# Engineering a nanobody against polyhydroxyalkanoic acid synthase

The target was a bacterial polyhydroxyalkanoic acid synthase, possibly a single domain of it.

Target sequence: MHIQVPYKHSKDKLDAYNKTKSIITSDYFNQWDVEVEIECAEEHPRIIVQGSGFRLQVNFEETSCEAYLELGLKYKLFQGIIEKKITNELSRKL

Starting nanobody, numbered sequentially along the chain: QVQLVESGGGSVQAGGSLRLSCAASGKTSGIFAVGWFRQAPGKEREGVAALNVDDGTTYYADSVKGRFTVSLDNAKNTVYLQMNSLKPEDTALYYCAALTADYDSNGNLRFSSYWGQGTQVTVSA

The two are predicted to dock like this:
């Protein structure tokens, strides 16, 4: 599933990337049932959050960010709910 | 921290009904999703029903559509799974799960998942 969030509060894609990066930190995920790895690549810019049965990729384009969420069978029923939550949180910040 | 406690499991004959309950306690204000999952012996855990706490939207596995209903009583912080027209293949350990989202004092978004201990449902032919 593909999430698209137009920027409303960000100057450009790097500004949006830095805001999103500051929201998502590895210390935050220590509380999860699932170990996750976070890759932040400023040169794209792009953020990837990945764990067992879970992968979120956020690509920051010129006027919007594009997010792709992949869930394993275990979490599949939550997909629409998680996508809506991510969309709402990013729309509020970006 | 959120604690989830399931109840209402048991044995019924095929065609019967059961209602599962999942009581949530602790820091429940950040819960944005709840759901029911099940695991039969020798099988992977699978999703059964999910509910978006923010807007009330529900989702179901194809195998239970039309037979199971998930609902939430916000006043009691309790999630229900009404199971009708039960079949032997519904036999499993049923788990409640909740997803939370909140922001800490630095503005960092925090996602967490919580799971109950499970309640057994056994459906006889």
């Amino acid at each position: 599933m593909h999430i698209q969030v137009p920027y409303k509060h960000s100057k450009d894609k790097l500004d949006a990337y830095n805001k999103t990066k500051s929201i998502i930190t590895s210390d935050y995920f220590n509380q999860w049932d699932v170990e996750v790895e976070i890759e932040c690549a400023e040169e794209h810019p792009r953020i990837i959050v990945q764990g067992s049965g879970f992968r979120l990729q956020v690509n920051f384009e010129e006027t919007s960010c594009e997010a792709y969420l992949e869930l394993g069978l275990k979490y599949k029923l939550f997909q629409g709910i998680i996508e809506k939550k991510i969309t709402n949180e990013l729309s509020r910040k970006l | 921290q959120v604690q989830l406690v399931e109840s209402g499991g048991g044995s019924v004959q095929a065609g019967g009904s059961l209602r599962l309950s999942c009581a949530a306690s602790g820091k429940t204000s950040g819960i944005f999703a709840v759901g029911w999952f099940r695991q039969a012996p020798g099988k992977e855990r699978e999703g059964v029903a999910a509910l978006n706490v923010d807007d009330g939207t529900t989702y179901y596995a194809d195998s239970v559509k039309g037979r199971f209903t998930v609902s939430l009583d916000n006043a009691k912080n309790t999630v229900y799974l009404q199971m009708n027209s039960l079949k032997p293949e519904d036999t499993a350990l049923y788990y409640c799960a909740a997803l939370t989202a909140d922001y800490d004092s630095n503005g960092n978004l925090r996602f967490s998942s919580y799971w109950g201990q499970g309640t057994q449902v056994t459906v006889s032919a």

All structures and outcomes described here were computed, and none was confirmed by experiment.

## CDR1 and the helix around target Phe78 and Ile81

The first candidate carried G35P, at a CDR1 glycine that only grazed target Phe78. It showed reduced predicted binding relative to its parent, the starting nanobody. Proline rested against Phe78, but binder Ala33 and Ala97 lost that ring, and binder Ala50 lost target Leu77. The rigid residue probably disturbed the surrounding fit.

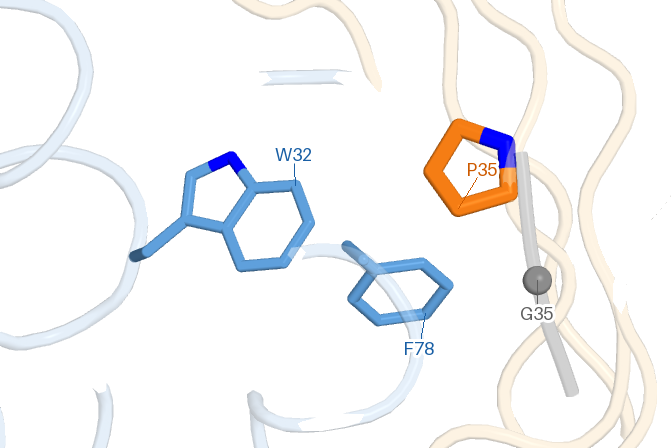
G35P beside target Trp32 and Phe78, with the old side chain gray, the new one orange and target residues blue. Only one of the repeated predictions is pictured each time, with dashes for its possible hydrogen bonds; only those that persist from model to model count as bonds in the text.

F32D replaced a ring that lay against target Ile81, Ile82 and Lys85. Introducing it gave looser modelled binding. Aspartate formed a salt bridge with Lys85 but left both isoleucines, suggesting that the charge pair could not repay the lost hydrophobic contact.

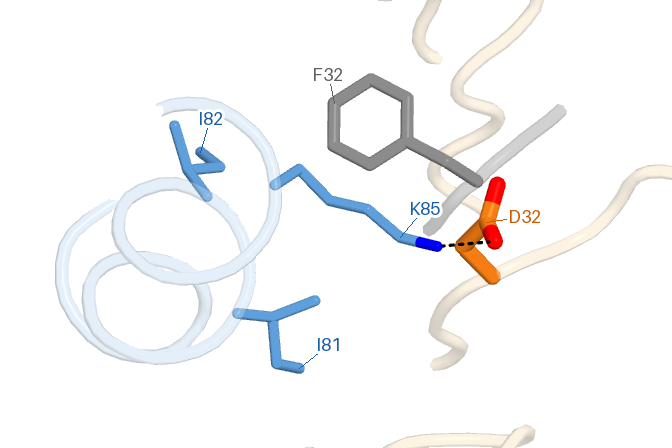
F32D with target Ile81, Ile82 and Lys85.

V34F enlarged a residue that only brushed target Phe78. With this mutation, the nanobody was predicted to be an essentially unchanged partner, and the parent was kept. Phenylalanine also scarcely reached Phe78, so the extra bulk apparently offered the target little.

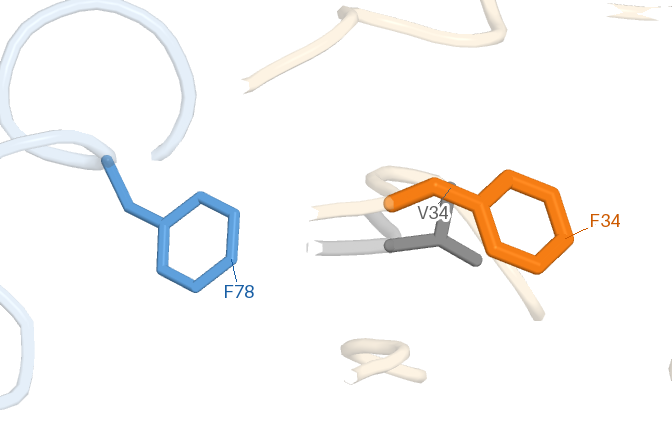
V34F near target Phe78.

F32W put a larger ring where binder Phe32 met target Ile81, Ile82 and Lys85. Of parent and variant, the better predicted binder was the parent. Tryptophan kept those partners, but binder Ala33 lost target Ile81 and binder Ala97 lost target Phe78. The indole may have displaced its neighbours.

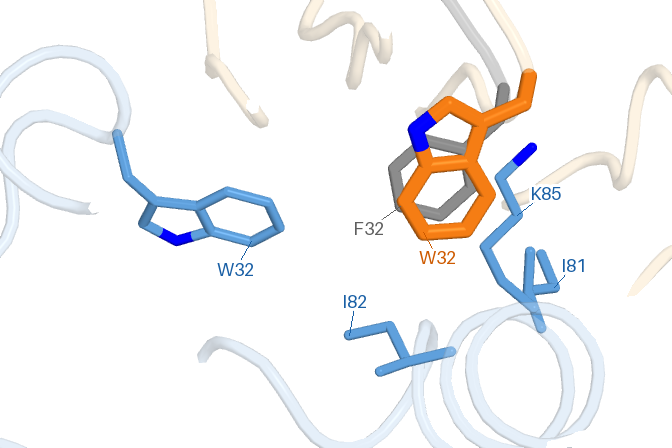
F32W among target Trp32, Ile81, Ile82 and Lys85.

## The CDR3 and CDR2 surfaces

L109F changed a CDR3 leucine that touched target Ile23 and Glu89 and shared a backbone hydrogen bond with Ile23. The variant showed improved predicted binding and became the parent. Phe109 gave up Ile23 in this model and lay against target Tyr28 and Glu89, while binder Phe111 gained target Ile86. A broad aromatic face probably filled this region better.

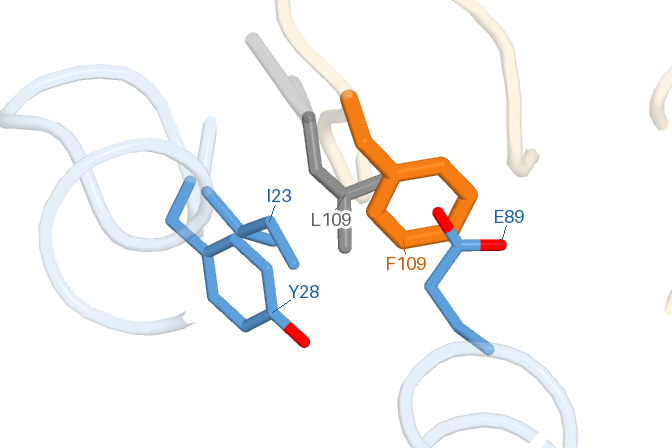
L109F with target Ile23, Tyr28 and Glu89.

N52L removed the polar amide from a CDR2 residue in contact with target Ile81. Its introduction gave far looser predicted binding. The nanobody could not be placed reliably, so no contacts explained the result. Asparagine may have supported the loop's shape in a way leucine could not.

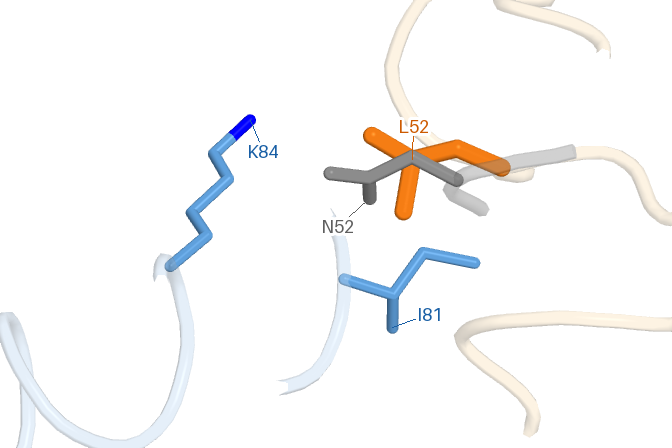
N52L near target Ile81 and Lys84.

S113N altered a CDR3 serine that touched target Trp32 and Tyr75 and hydrogen-bonded to Tyr75 and the backbone of target Gln31. With it, the nanobody was expected to be a looser partner. Asparagine retained only Trp32, so its amide was probably poorly placed to reproduce the hydrogen bonds.

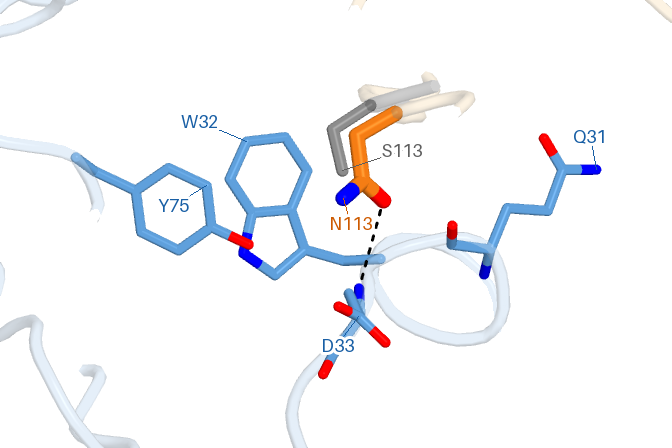
S113N with target Gln31, Trp32, Asp33 and Tyr75.

S112R replaced the adjacent serine, which hydrogen-bonded to target Asn30. Between this candidate and the parent, the prediction favored the parent. Arginine merely skimmed target Gln31, and binder Ser113 and Trp115 lost target Trp32 and Tyr75, respectively. The long side chain seemed to sacrifice a polar contact and unsettle nearby packing.

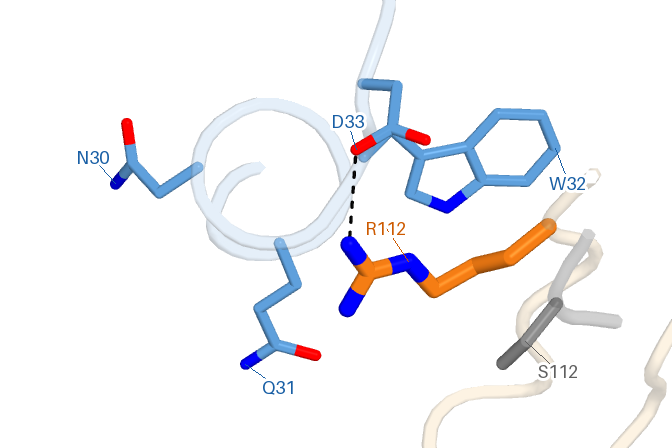
S112R beside target Asn30, Gln31, Trp32 and Asp33.

Y59S removed a CDR2 ring that covered target Leu77 and Ile81. The variant showed reduced computed binding. Serine hydrogen-bonded to the Leu77 backbone, but this apparently did not replace the burial of the nonpolar side chains.

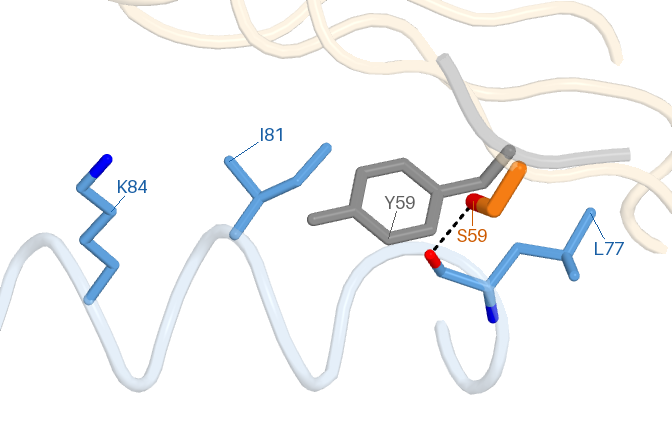
Y59S with target Leu77, Ile81 and Lys84.

L99Y changed a CDR3 leucine nestled among target Trp32, Phe78 and Ile82. Introducing it made modelled binding far looser. No dependable arrangement of the complex emerged. One possibility was that a rigid ring with a polar tip suited this hydrophobic cluster poorly.

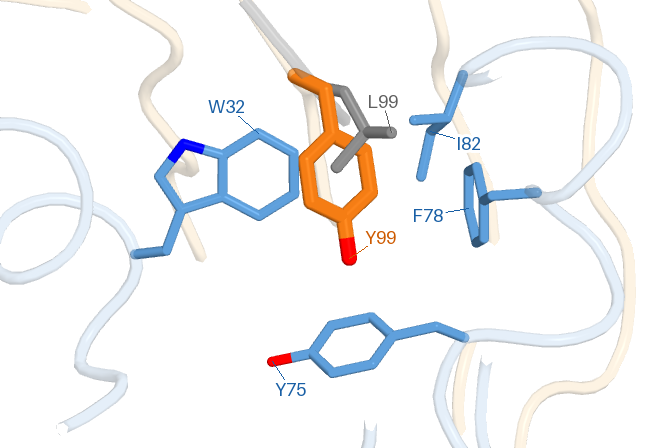
L99Y among target Trp32, Tyr75, Phe78 and Ile82.

S113R placed a long, positive side chain where serine contacted target Gln31, Trp32 and Tyr75. The resulting nanobody was predicted to be a tighter partner and became the parent, now carrying L109F and S113R. Arginine preserved the serine's contacts, including the hydrogen bonds that asparagine had lost, and added a salt bridge with target Asp33. This probably outweighed its proximity to the like charge of target Lys74. The binder's framework also engaged further, with Phe37 gaining target Lys74 and Tyr75, and Arg45 gaining Lys74.

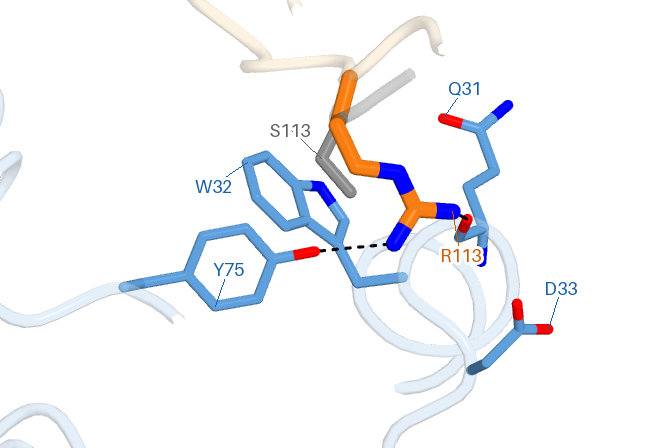
S113R with target Gln31, Trp32, Asp33 and Tyr75.

## CDR3 around target Glu89

Y103H exchanged a tyrosine that both leaned on target Glu89 and hydrogen-bonded to it. Of the two designs, the parent was the better predicted binder. Histidine kept the hydrogen bond without the packing, and binder Asn106 and Asn108 lost their bonds to target Lys93. The larger ring may have helped position this stretch of loop.

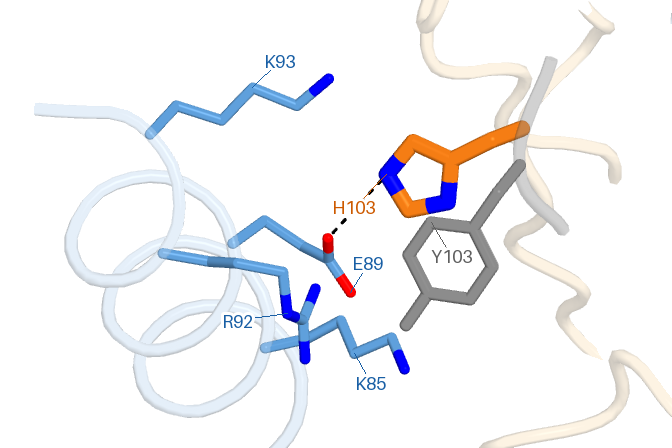
Y103H with target Lys85, Glu89, Arg92 and Lys93.

Y103R set a positive charge in place of the same tyrosine beside target Glu89. This variant showed reduced predicted binding. Arginine formed a salt bridge with Glu89 but sat close to target Lys93, whose bonds to the binder's loop again disappeared. Repulsion plausibly offset the attraction.

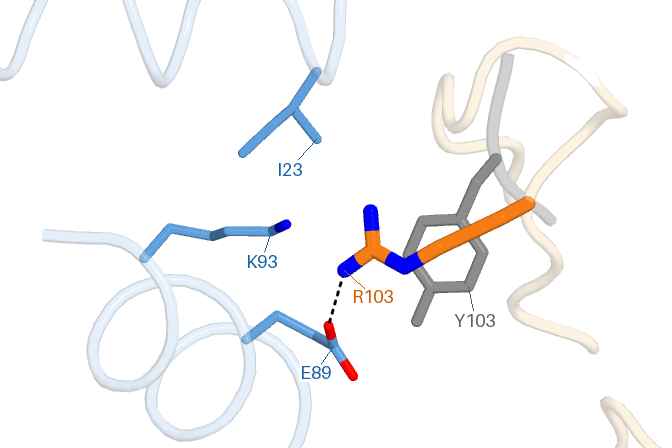
Y103R with target Ile23, Glu89 and Lys93, the parent overlaid on the new pose.

F109R replaced a ring that, in the current parent, contacted target Ile23, Glu89 and Leu90. Introducing it loosened modelled binding. Arginine touched target Tyr28 and paired with Glu89, but approached target Lys85 and Arg92, while binder Tyr103 lost Glu89. A glutamate flanked by positive residues appeared to be better served by a hydrophobic ring than by another cation.

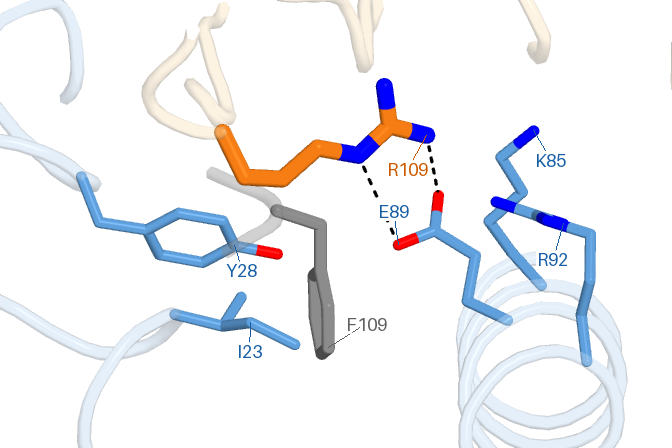
F109R with target Ile23, Tyr28, Lys85, Glu89 and Arg92, the parent overlaid on the new pose.

## CDR1 and CDR2 around target Ile81

F32Y added a hydroxyl to the CDR1 ring, which now touched target Ile81 and Lys85. The nanobody was predicted to become a far looser partner. Tyrosine kept both contacts, although binder Arg45, Asn106 and Asn108 lost interactions elsewhere. Burying the hydroxyl may have been costly, but the contacts did not explain so large an effect.

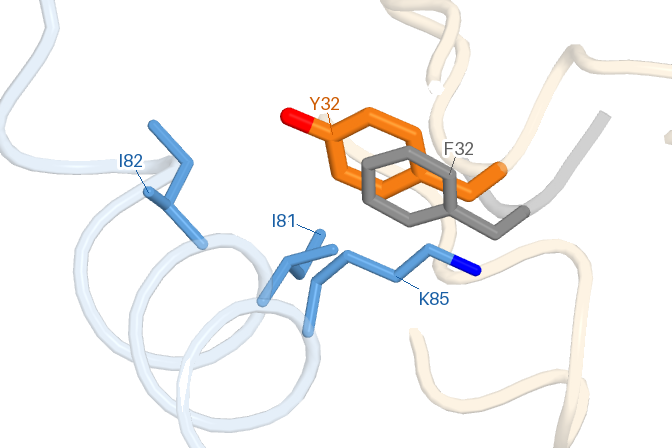
F32Y with target Ile81, Ile82 and Lys85.

A50V enlarged a CDR2 alanine seated against target Leu77 and Phe78. In this pair, the better computed binder was the parent. Valine additionally reached target Ile81, but binder Phe37 lost target Tyr75 and binder Arg45 lost target Lys74. The branched side chain may have propped the surfaces apart.

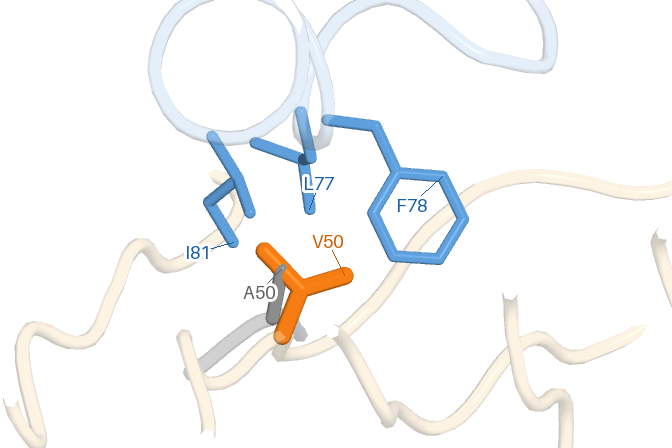
A50V against target Leu77, Phe78 and Ile81.

## CDR3 near target Ile23, Lys93 and Trp32

N108T changed an asparagine that touched target Ile23 and hydrogen-bonded to target Lys93. The variant showed reduced predicted binding. Threonine made only glancing contact with target Ile23, Thr25 and Tyr28, and binder Asn106 also lost Lys93. The shorter, branched residue probably lacked the amide's reach.

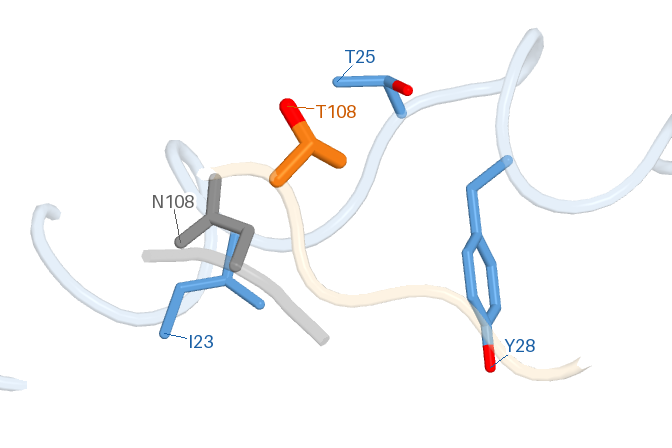
N108T with target Ile23, Thr25 and Tyr28, the parent overlaid on the new pose.

N108E put a negative charge at the same site, where asparagine met target Ile23 and Lys93. Its introduction gave looser modelled binding. Glutamate found no lasting partner, even in Lys93, and binder Asn106 again lost its bond. Together with threonine, this suggested that the site depended on asparagine's particular geometry.

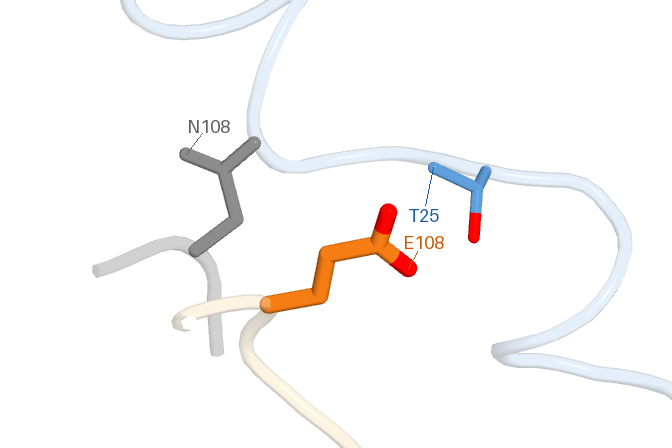
N108E near target Thr25, the parent overlaid on the new pose.

L99W enlarged the leucine lying among target Trp32, Phe78 and Ile82. With it, the nanobody was expected to be a looser partner. Tryptophan kept these contacts and added target Tyr75, but binder Asn106 and Asn108 lost their hold on the target. Accommodating the indole may have shifted CDR3. Because the smaller tyrosine had caused a larger setback in an earlier parent, size alone was unlikely to explain this position.

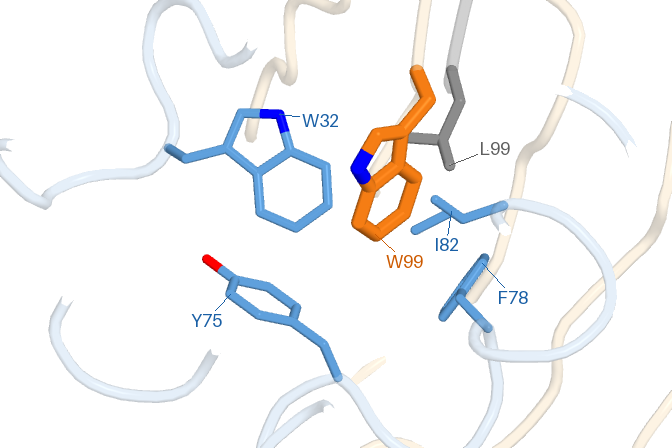
L99W among target Trp32, Tyr75, Phe78 and Ile82.

## The whole interface

The best design combined L109F and S113R. It was predicted to bind better than the starting nanobody, with moderate confidence in the modelled interface.

Final sequence: QVQLVESGGGSVQAGGSLRLSCAASGKTSGIFAVGWFRQAPGKEREGVAALNVDDGTTYYADSVKGRFTVSLDNAKNTVYLQMNSLKPEDTALYYCAALTADYDSNGNFRFSRYWGQGTQVTVSA

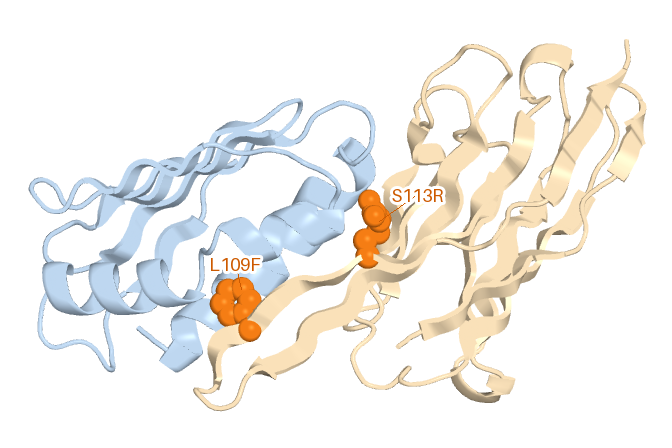
The final complex, with the target pale blue, the nanobody pale orange and the side chains changed by L109F and S113R as orange spheres.

The predictions favored a closely fitted binder surface over target Leu77, Phe78, Ile81 and Ile82. On the binder, this meant phenylalanine at 32, leucine at 99, tyrosine at 59 and asparagine at 52, with small residues at 35 and 50. Along CDR3, they favored a hydrophobic ring at 109 and an arginine at 113 that reached target Asp33 while preserving the existing hydrogen bonds. Binder Tyr103, Asn108 and Ser112 supplied polar contacts that were best retained.

The changes most strongly disfavored were tyrosine at binder position 32 or 99 and leucine at 52. The predictions also argued against extra bulk at 32, 50 and 99, and against arginine near target Glu89, where positive neighbours were close. A new salt bridge was favored only where the residue's existing contacts survived alongside it.